# Substitutions in a nanobody modelled against a Pseudopedobacter SEC-C motif domain protein

The starting design was a 124-residue nanobody (VHH), modelled mainly against the strands of a SEC-C motif domain protein from Pseudopedobacter. All structures and binding outcomes here were computed, and none was tested by experiment. Residues are numbered sequentially along each chain, not by an antibody scheme.

Target sequence: MCPCGSNLDYSLCCMPYHQAKKIAESPLLLMKSRYSAYVMADADYILKTTAPTKVKLYRKGDILKWANSSKWLKLEILYSGEQTVEFKAHYFNEKMQLQIHHERSNFQLLNGKWYYFDADFF

Starting nanobody: QVKLEESGGGLVQAGGSLRLSCAASERIDDDYFVAWFRQAPGAEREFVAVITLLNLRTYYADSVKGRFTISRDNAKVTVYLQMNNLKREDTAVYFCAVIQVYTVGGETTYRWYWGQGTQVTVSS

The predicted pose of the binder on its target:
């Protein structure tokens, strides 16, 4: 099953996005595909889908560290709007403590492609 | 309220195998996580494995990776821990845990349900 919680196999859901065979056509689809990329430790997909004006704030090594040190348990979508997605990601950290990453992400459409822009964290 | 009963423990020679079962009193919702923990004498309880019921992802402690496999049956009532190539260090009481996630008033809370444990003893 796909990590994003779609009830489809990964190969039929998020893998085409990670393989550049599909482009996410909404903030919700992009956010779900980015969550799956964290689960799969695909830092290149995270960087590639981050807005060009923001991507220099992120380092591949930091993305990989968080992705690999976390056991990702569940993605919970709280709100999905035209340019905003709010979610909770449930995971075990390195100390096997249950954690919640609560984020309201903003997305931009640039040249026909959606990009992660910035977020509020709770 | 979910009640859990572990079984399948016992005495086994090093290099042998055991299959632990964790039977729930009722079907476990897809929003639950199911984990195995263990506690050796004089030690703190430690994580062994977890399965997410929604998408069946599995994670293992480094000490058991490649030797242990967590799985569940299609009826969603029983979770298994297949333990192969057992070592003396695997001697412990093994506990099944079901972790329920629920939201009340916008706040998310975890509720843990524990079995009573099953003893695994690995002899040389």
């Amino acid at each position: 099953m796909c990590p994003c919680g779609s009830n489809l196999d990964y190969s039929l859901c998020c893998m085409p996005y990670h393989q550049a065979k599909k482009i996410a056509e909404s903030p919700l689809l992009l956010m779900k595909s980015r969550y799956s990329a964290y689960v799969m430790a695909d830092a290149d997909y995270i960087l590639k889908t981050t807005a060009p004006t923001k991507v220099k704030l992120y380092r591949k090594g930091d993305i990989l560290k968080w992705a690999n040190s976390s056991k990702w348990l569940k993605l919970e979508i709280l709100y999905s709007g035209e340019q905003t997605v709010e979610f909770k990601a449930h995971y075990f950290n390195e100390k096997m403590q249950l954690q919640i990453h609560h984020e309201r992400s903003n997305f931009q459409l640039l040249n026909g492609k959606w990009y992660y822009f910035d977020a509020d964290f709770f | 309220q979910v009640k859990l009963e572990e079984s399948g423990g016992g005495l086994v020679q090093a290099g042998g195998s055991l299959r632990l079962s964790c039977a729930a009193s009722e079907r476990i919702d897809d929003d639950y996580f199911v984990a195995w923990f263990r506690q050796a004498p004089g030690a703190e309880r430690e994580f062994v494995a977890v399965i997410t019921l929604l998408n069946l992802r599995t994670y293992y402690a480094d000490s058991v990776k490649g030797r242990f496999t967590i799985s569940r049956d299609n009826a969603k009532v029983t979770v298994y821990l297949q333990m192969n190539n057992l070592k003396r260090e695997d001697t412990a009481v093994y506990f099944c845990a079901v972790i329920q996630v629920y939201t009340v008033g916008g706040e998310t809370t975890y509720r843990w349900y524990w079995g009573q444990g099953t003893q695994v003893t690995v002899s040389s």

In CDR1, Asp31 formed a salt bridge with target Lys74, and Phe33 lay against target Leu73 and Lys74. Framework Phe47 touched target Lys71 and Met96. In CDR2, Val50, Thr52 and Tyr59 gathered around target Leu73, while Asn55 and Arg57 reached the loop at target Pro3. In CDR3, Thr108 and Tyr110 hydrogen-bonded to target Lys88 and His90, respectively, and Trp112 covered target Phe92 and Leu98.

## Step 1. Y110F

Y110F was predicted to weaken binding and was not kept. Tyr110 in CDR3 had hydrogen-bonded to target His90 while resting against His90, Leu98 and Ile100. The variant could not be placed reliably. Phenylalanine retains the ring but lacks the hydroxyl, which suggests that the polar contact mattered.

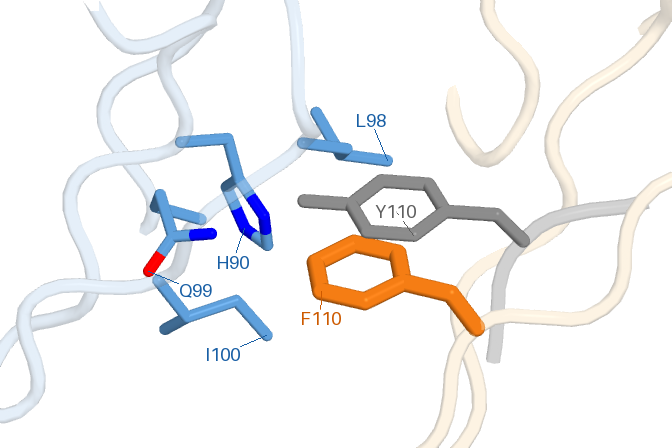
Y110F beside target His90, Leu98, Gln99 and Ile100, with the old side chain in gray, the new one in orange and target residues in blue. In every panel, a dashed line is a polar contact in that particular model; the text goes by what most predictions agree on, which may be fewer bonds.

## Step 2. L54R + Y110H

With L54R + Y110H, computed binding was about unchanged, so the starting design stayed. His110 reproduced the tyrosine's hydrogen bond and packing, as a ring with polar nitrogens can. In CDR2, Leu54 had only grazed target Gly5 and Asn7, and arginine found no lasting partner. Binder Asn55 and Arg57 lost their contacts with target Pro3, while Thr108 gained packing against target Lys88.

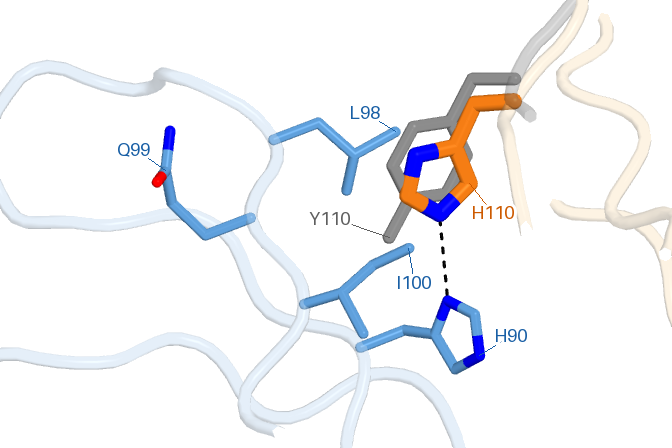
Y110H beside target His90, Leu98, Gln99 and Ile100.

## Step 3. R57G + I99F

R57G + I99F gave a large predicted loss and was discarded. Arg57 in CDR2 had lain against target Pro3 and Val39, and Ile99 in CDR3 had just reached target Phe92 and Leu98. No dependable pose emerged. Removing the long arginine side chain, crowding in a phenyl ring, or both may have been responsible.

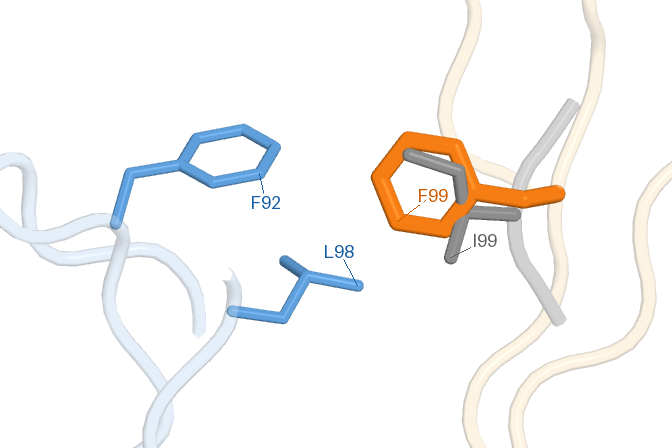
I99F beside target Phe92 and Leu98.

## Step 4. Y59W

Y59W made a poorer predicted binder and was dropped. Tyr59 in CDR2 had lain along target Lys71, Trp72 and Leu73, hydrogen-bonding to the Trp72 backbone. The variant's placement was uncertain. The larger indole may have been unable to fit along this strand and also offer an equivalent bond.

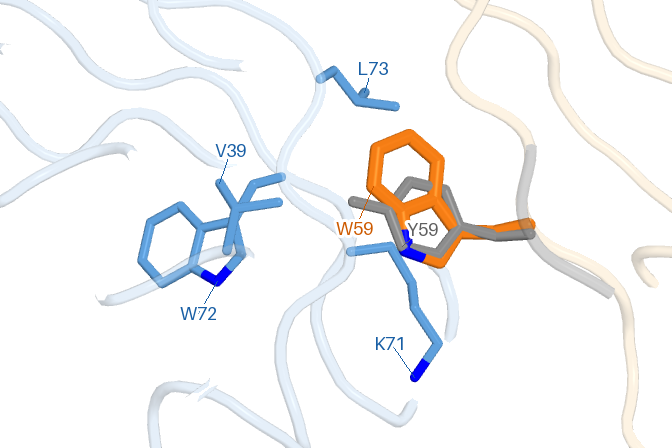
Y59W beside target Val39, Lys71, Trp72 and Leu73.

## Step 5. G106D + T108S

Computed binding went up with G106D + T108S, which became the best design so far. Both positions are in CDR3. Gly106 had scarcely met target Lys88, whereas Asp106 hydrogen-bonded to it through the backbone, despite bringing a negative charge near target Glu86. Ser108 kept the threonine's bond to Lys88 and packed against that lysine instead of target Ile100. Binder Thr103 also came against target Glu76. A closer fit around Lys88 may explain the gain, though neither substitution was tested alone.

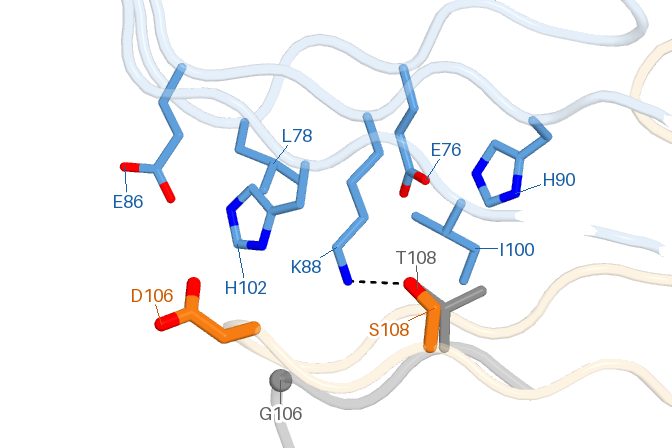
G106D + T108S beside target residues including Glu76, Glu86, Lys88 and Ile100.

## Step 6. S108L

S108L was predicted to weaken binding sharply and was not retained. Ser108 had both touched and hydrogen-bonded to target Lys88, and the leucine variant had no well-defined pose. Leucine adds bulk and removes the hydroxyl, either of which could be costly beside a lysine.

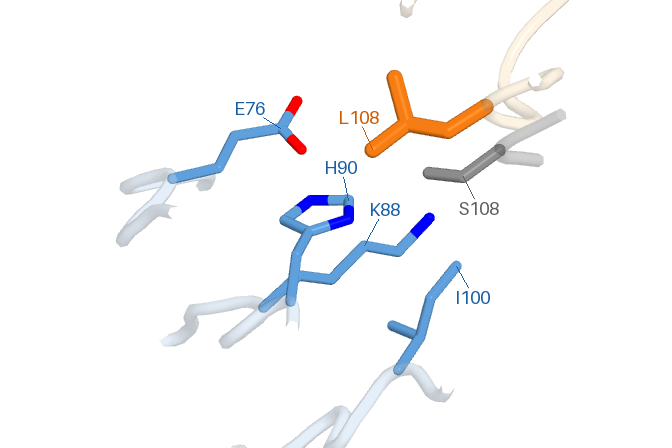
S108L beside target Glu76, Lys88, His90 and Ile100.

## Step 7. S108A

For S108A, the result was a large predicted loss, and serine stayed. This variant could not be positioned with confidence either. Alanine is essentially serine without its hydroxyl, so crowding was an unlikely cause. Together with the leucine result, this pointed to the hydrogen bond with target Lys88 as the important feature.

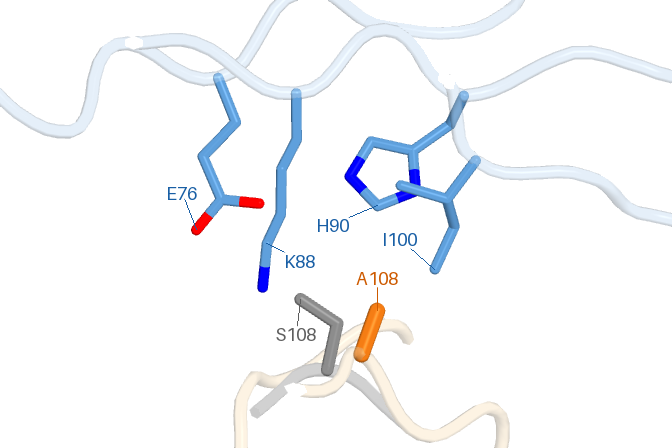
S108A beside target Glu76, Lys88, His90 and Ile100.

## Step 8. N55G + Y110D

N55G + Y110D sent computed binding far down and was set aside. Asn55 in CDR2 had touched target Met1 and bonded to the Pro3 backbone. Tyr110 had held its contacts with target His90, Leu98 and Ile100, plus a bond to the target Gln99 backbone. The variant lacked a reliable pose. A short, charged aspartate probably suited that partly hydrophobic patch poorly, but the loss of the asparagine could also have contributed.

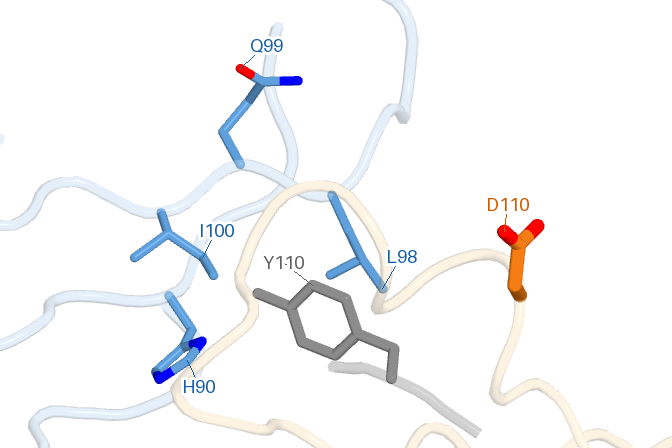
Y110D beside target His90, Leu98, Gln99 and Ile100, with the variant laid onto the earlier design's pose.

## Step 9. Y32S

Y32S was predicted to strengthen binding and was carried forward. Neither tyrosine nor serine at this CDR1 position touched the target consistently, so the contacts did not explain the gain. An indirect effect on the loop carrying binder Asp31 and Phe33 was possible.

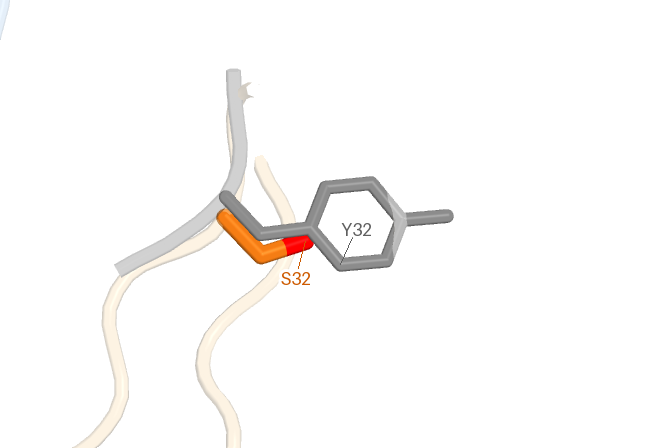
Y32S, with no target residue close enough to be drawn.

## Step 10. Y59V + Y110S

Y59V + Y110S produced a much poorer predicted binder and was not adopted. Val59 still touched target Lys71 and Leu73 but lost both the packing and the backbone bond at Trp72. Ser110 only brushed target Leu98, giving up His90 and Ile100. Other contacts shifted: binder Arg57 took over a bond to the target Trp72 backbone, and Asp31 lost its salt bridge to target Lys74. Both new side chains were probably too short to do the tyrosines' work.

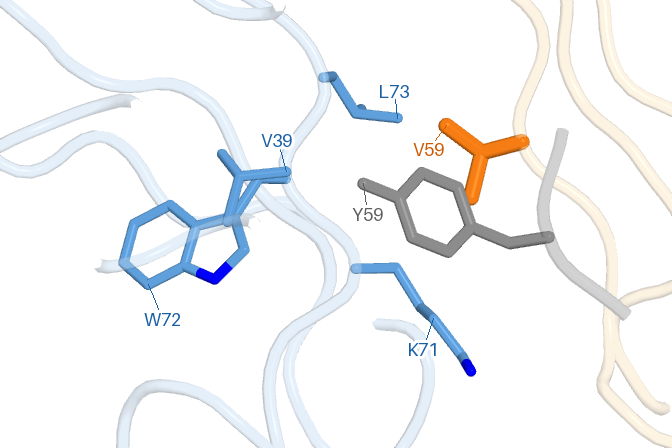
Y59V beside target Val39, Lys71, Trp72 and Leu73.

## Step 11. F33H + I99L

A large predicted loss followed F33H + I99L, and the pair was dropped. In CDR1, His33 kept the phenylalanine's contact with target Leu73 but not with Lys74. Leu99 rested more fully on target Phe92 and Leu98 than isoleucine had. However, binder Tyr110 lost its hydrogen bond to target His90 and its packing against His90 and Ile100. The added contact at position 99 apparently did not compensate for these losses.

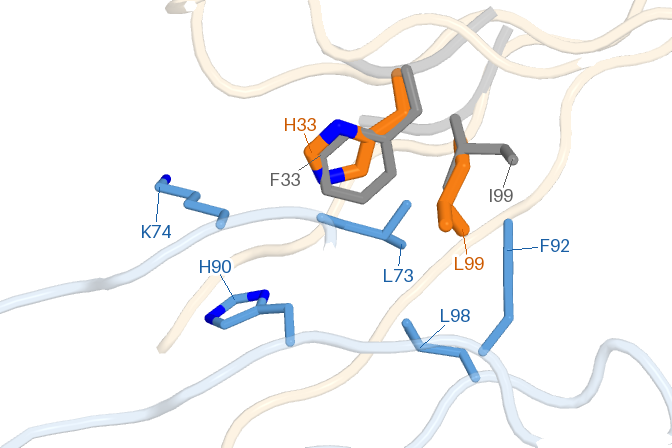
F33H + I99L beside target Leu73, Lys74, His90, Phe92 and Leu98.

## Step 12. N55T + Y110H

N55T + Y110H yielded a predicted gain and became the best design so far. Asn55 had by then been touching only target Met1, and Thr55 lay against Pro3 instead. His110 kept the hydrogen bond to target His90 and the packing on Leu98 and Ile100, though it no longer packed against His90. Threonine's methyl group may suit the proline ring. Y110H had also appeared in the neutral pair of step 2, but on a different background, so the credit could not be assigned.

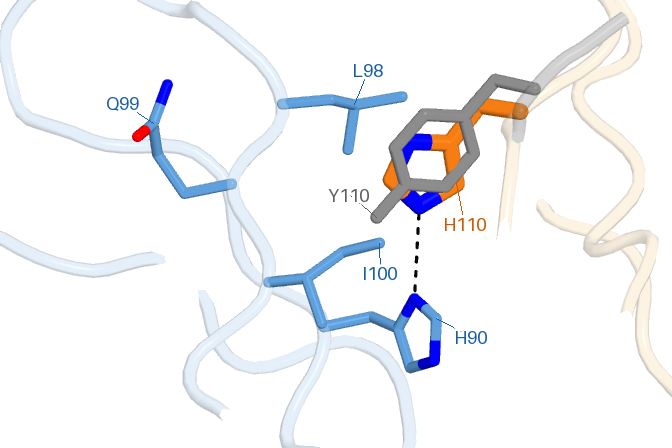
Y110H beside target His90, Leu98, Gln99 and Ile100.

## Step 13. V101E

Computed binding fell steeply with V101E, so valine was retained. Val101 in CDR3 had rested on target His90, whereas Glu101 sat near the like-charged target Glu76. Binder Thr103 lost its hydrogen bond to Glu76, and Phe33 lost contact with target Lys74. Charge repulsion probably outweighed the packing gained elsewhere, such as that of binder Phe47 on target Phe92.

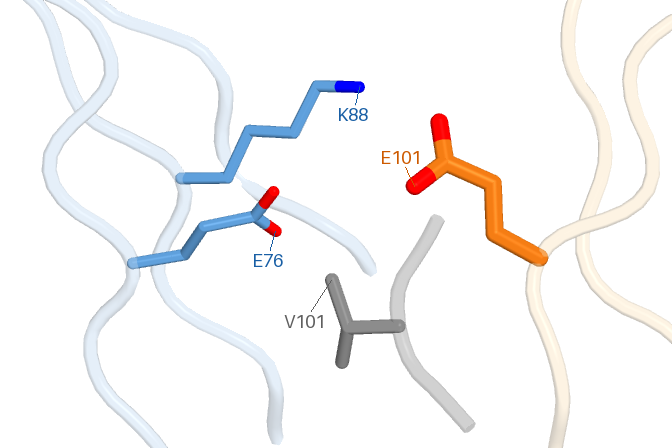
V101E beside target Glu76 and Lys88, with the old binder laid onto the new pose.

## Step 14. D31L + T52Q

D31L + T52Q was a far poorer predicted binder and was discarded. Asp31 had paired with target Lys74, and Thr52 had sat against target Leu73. No trustworthy pose was obtained. Leucine cannot form the salt bridge, and the longer, polar glutamine may have fitted badly at Leu73, but their effects were not separated.

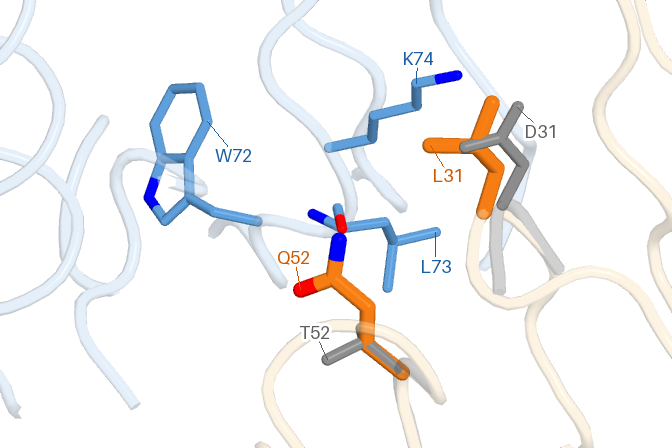
D31L + T52Q beside target Trp72, Leu73 and Lys74, with the variant laid onto the earlier design's pose.

## Step 15. F33D + I99G

F33D + I99G was predicted to weaken binding greatly and was not kept. Phe33 had covered target Leu73 and Lys74, while Ile99 lightly touched target Leu98. The variant's position was unresolved. Aspartate would replace a ring with a charge beside Leu73, and glycine might loosen the base of CDR3; either could account for the loss.

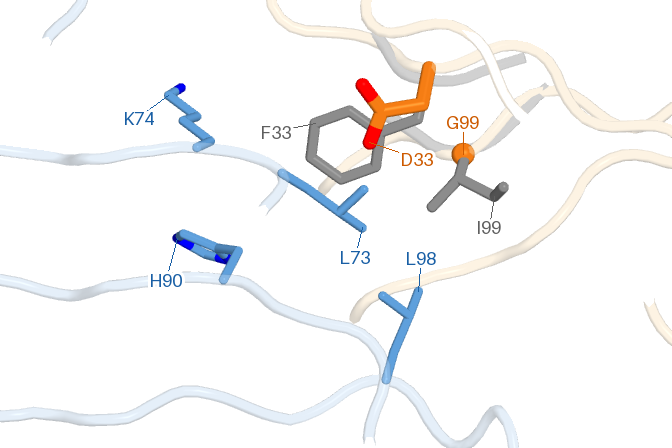
F33D + I99G beside target Leu73, Lys74, His90 and Leu98, with the variant laid onto the earlier design's pose.

## Step 16. D106E + S108P

With D106E + S108P, computed binding dropped markedly, and the pair was left out. Glu106 made only slight contact with target Lys88, without the backbone bond of Asp106. Pro108 lay against target Lys88 and Ile100 but had no hydroxyl to bond with. As in steps 6 and 7, the result was consistent with a need for hydrogen bonding at this lysine.

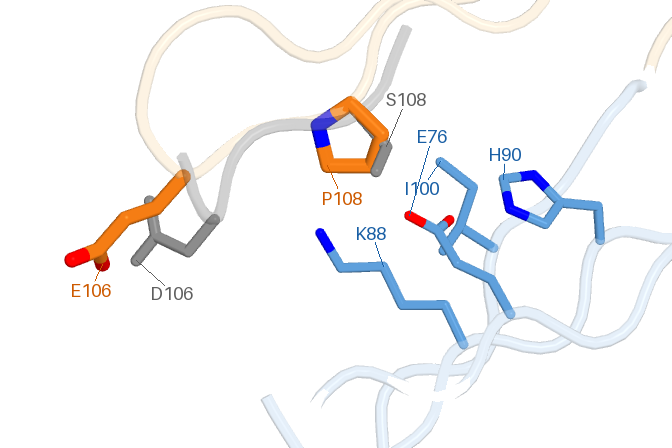
D106E + S108P beside target Glu76, Lys88, His90 and Ile100.

## The final design and what the predictions favor

The best design overall came from step 12 and carried Y32S + N55T + G106D + T108S + Y110H. It was a far better predicted binder than the start, although its interface was modelled with only moderate confidence.

Final nanobody: QVKLEESGGGLVQAGGSLRLSCAASERIDDDSFVAWFRQAPGAEREFVAVITLLTLRTYYADSVKGRFTISRDNAKVTVYLQMNNLKREDTAVYFCAVIQVYTVGDESTHRWYWGQGTQVTVSS

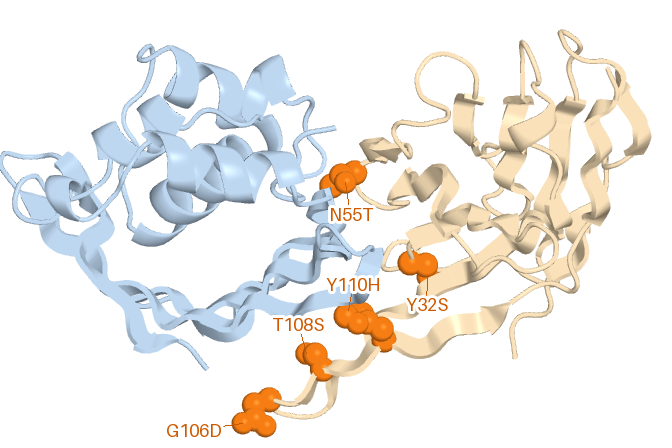
The whole final complex, with the target in pale blue, the binder in pale orange and side chains that differ from the start as orange spheres.

The predictions favor a binder that combines hydrophobic cover of the target's strands with well-placed hydrogen bonds. The clearest preference is for a small hydroxyl side chain at binder position 108, facing target Lys88, alongside a backbone bond from Asp106. Position 110 favors a polar ring, tyrosine or histidine, that can bond to target His90 while covering Leu98 and Ile100. Position 59 favors tyrosine along the target Trp72 backbone, and position 101 favors valine over an acid. Serine was preferred to tyrosine at position 32, for reasons the contacts left open.

Evidence from paired substitutions only, and therefore weaker, supports Asp31 opposite target Lys74, Phe33 and Thr52 against target Leu73, and Thr55 and Arg57 at target Pro3. Binder Phe47, Val50 and Trp112 supplied hydrophobic contacts but were never varied.

The predictions argue against removing the hydrogen-bonding groups at positions 108 and 110, replacing the interface rings with short side chains, enlarging Tyr59, or placing a negative charge next to target Glu76.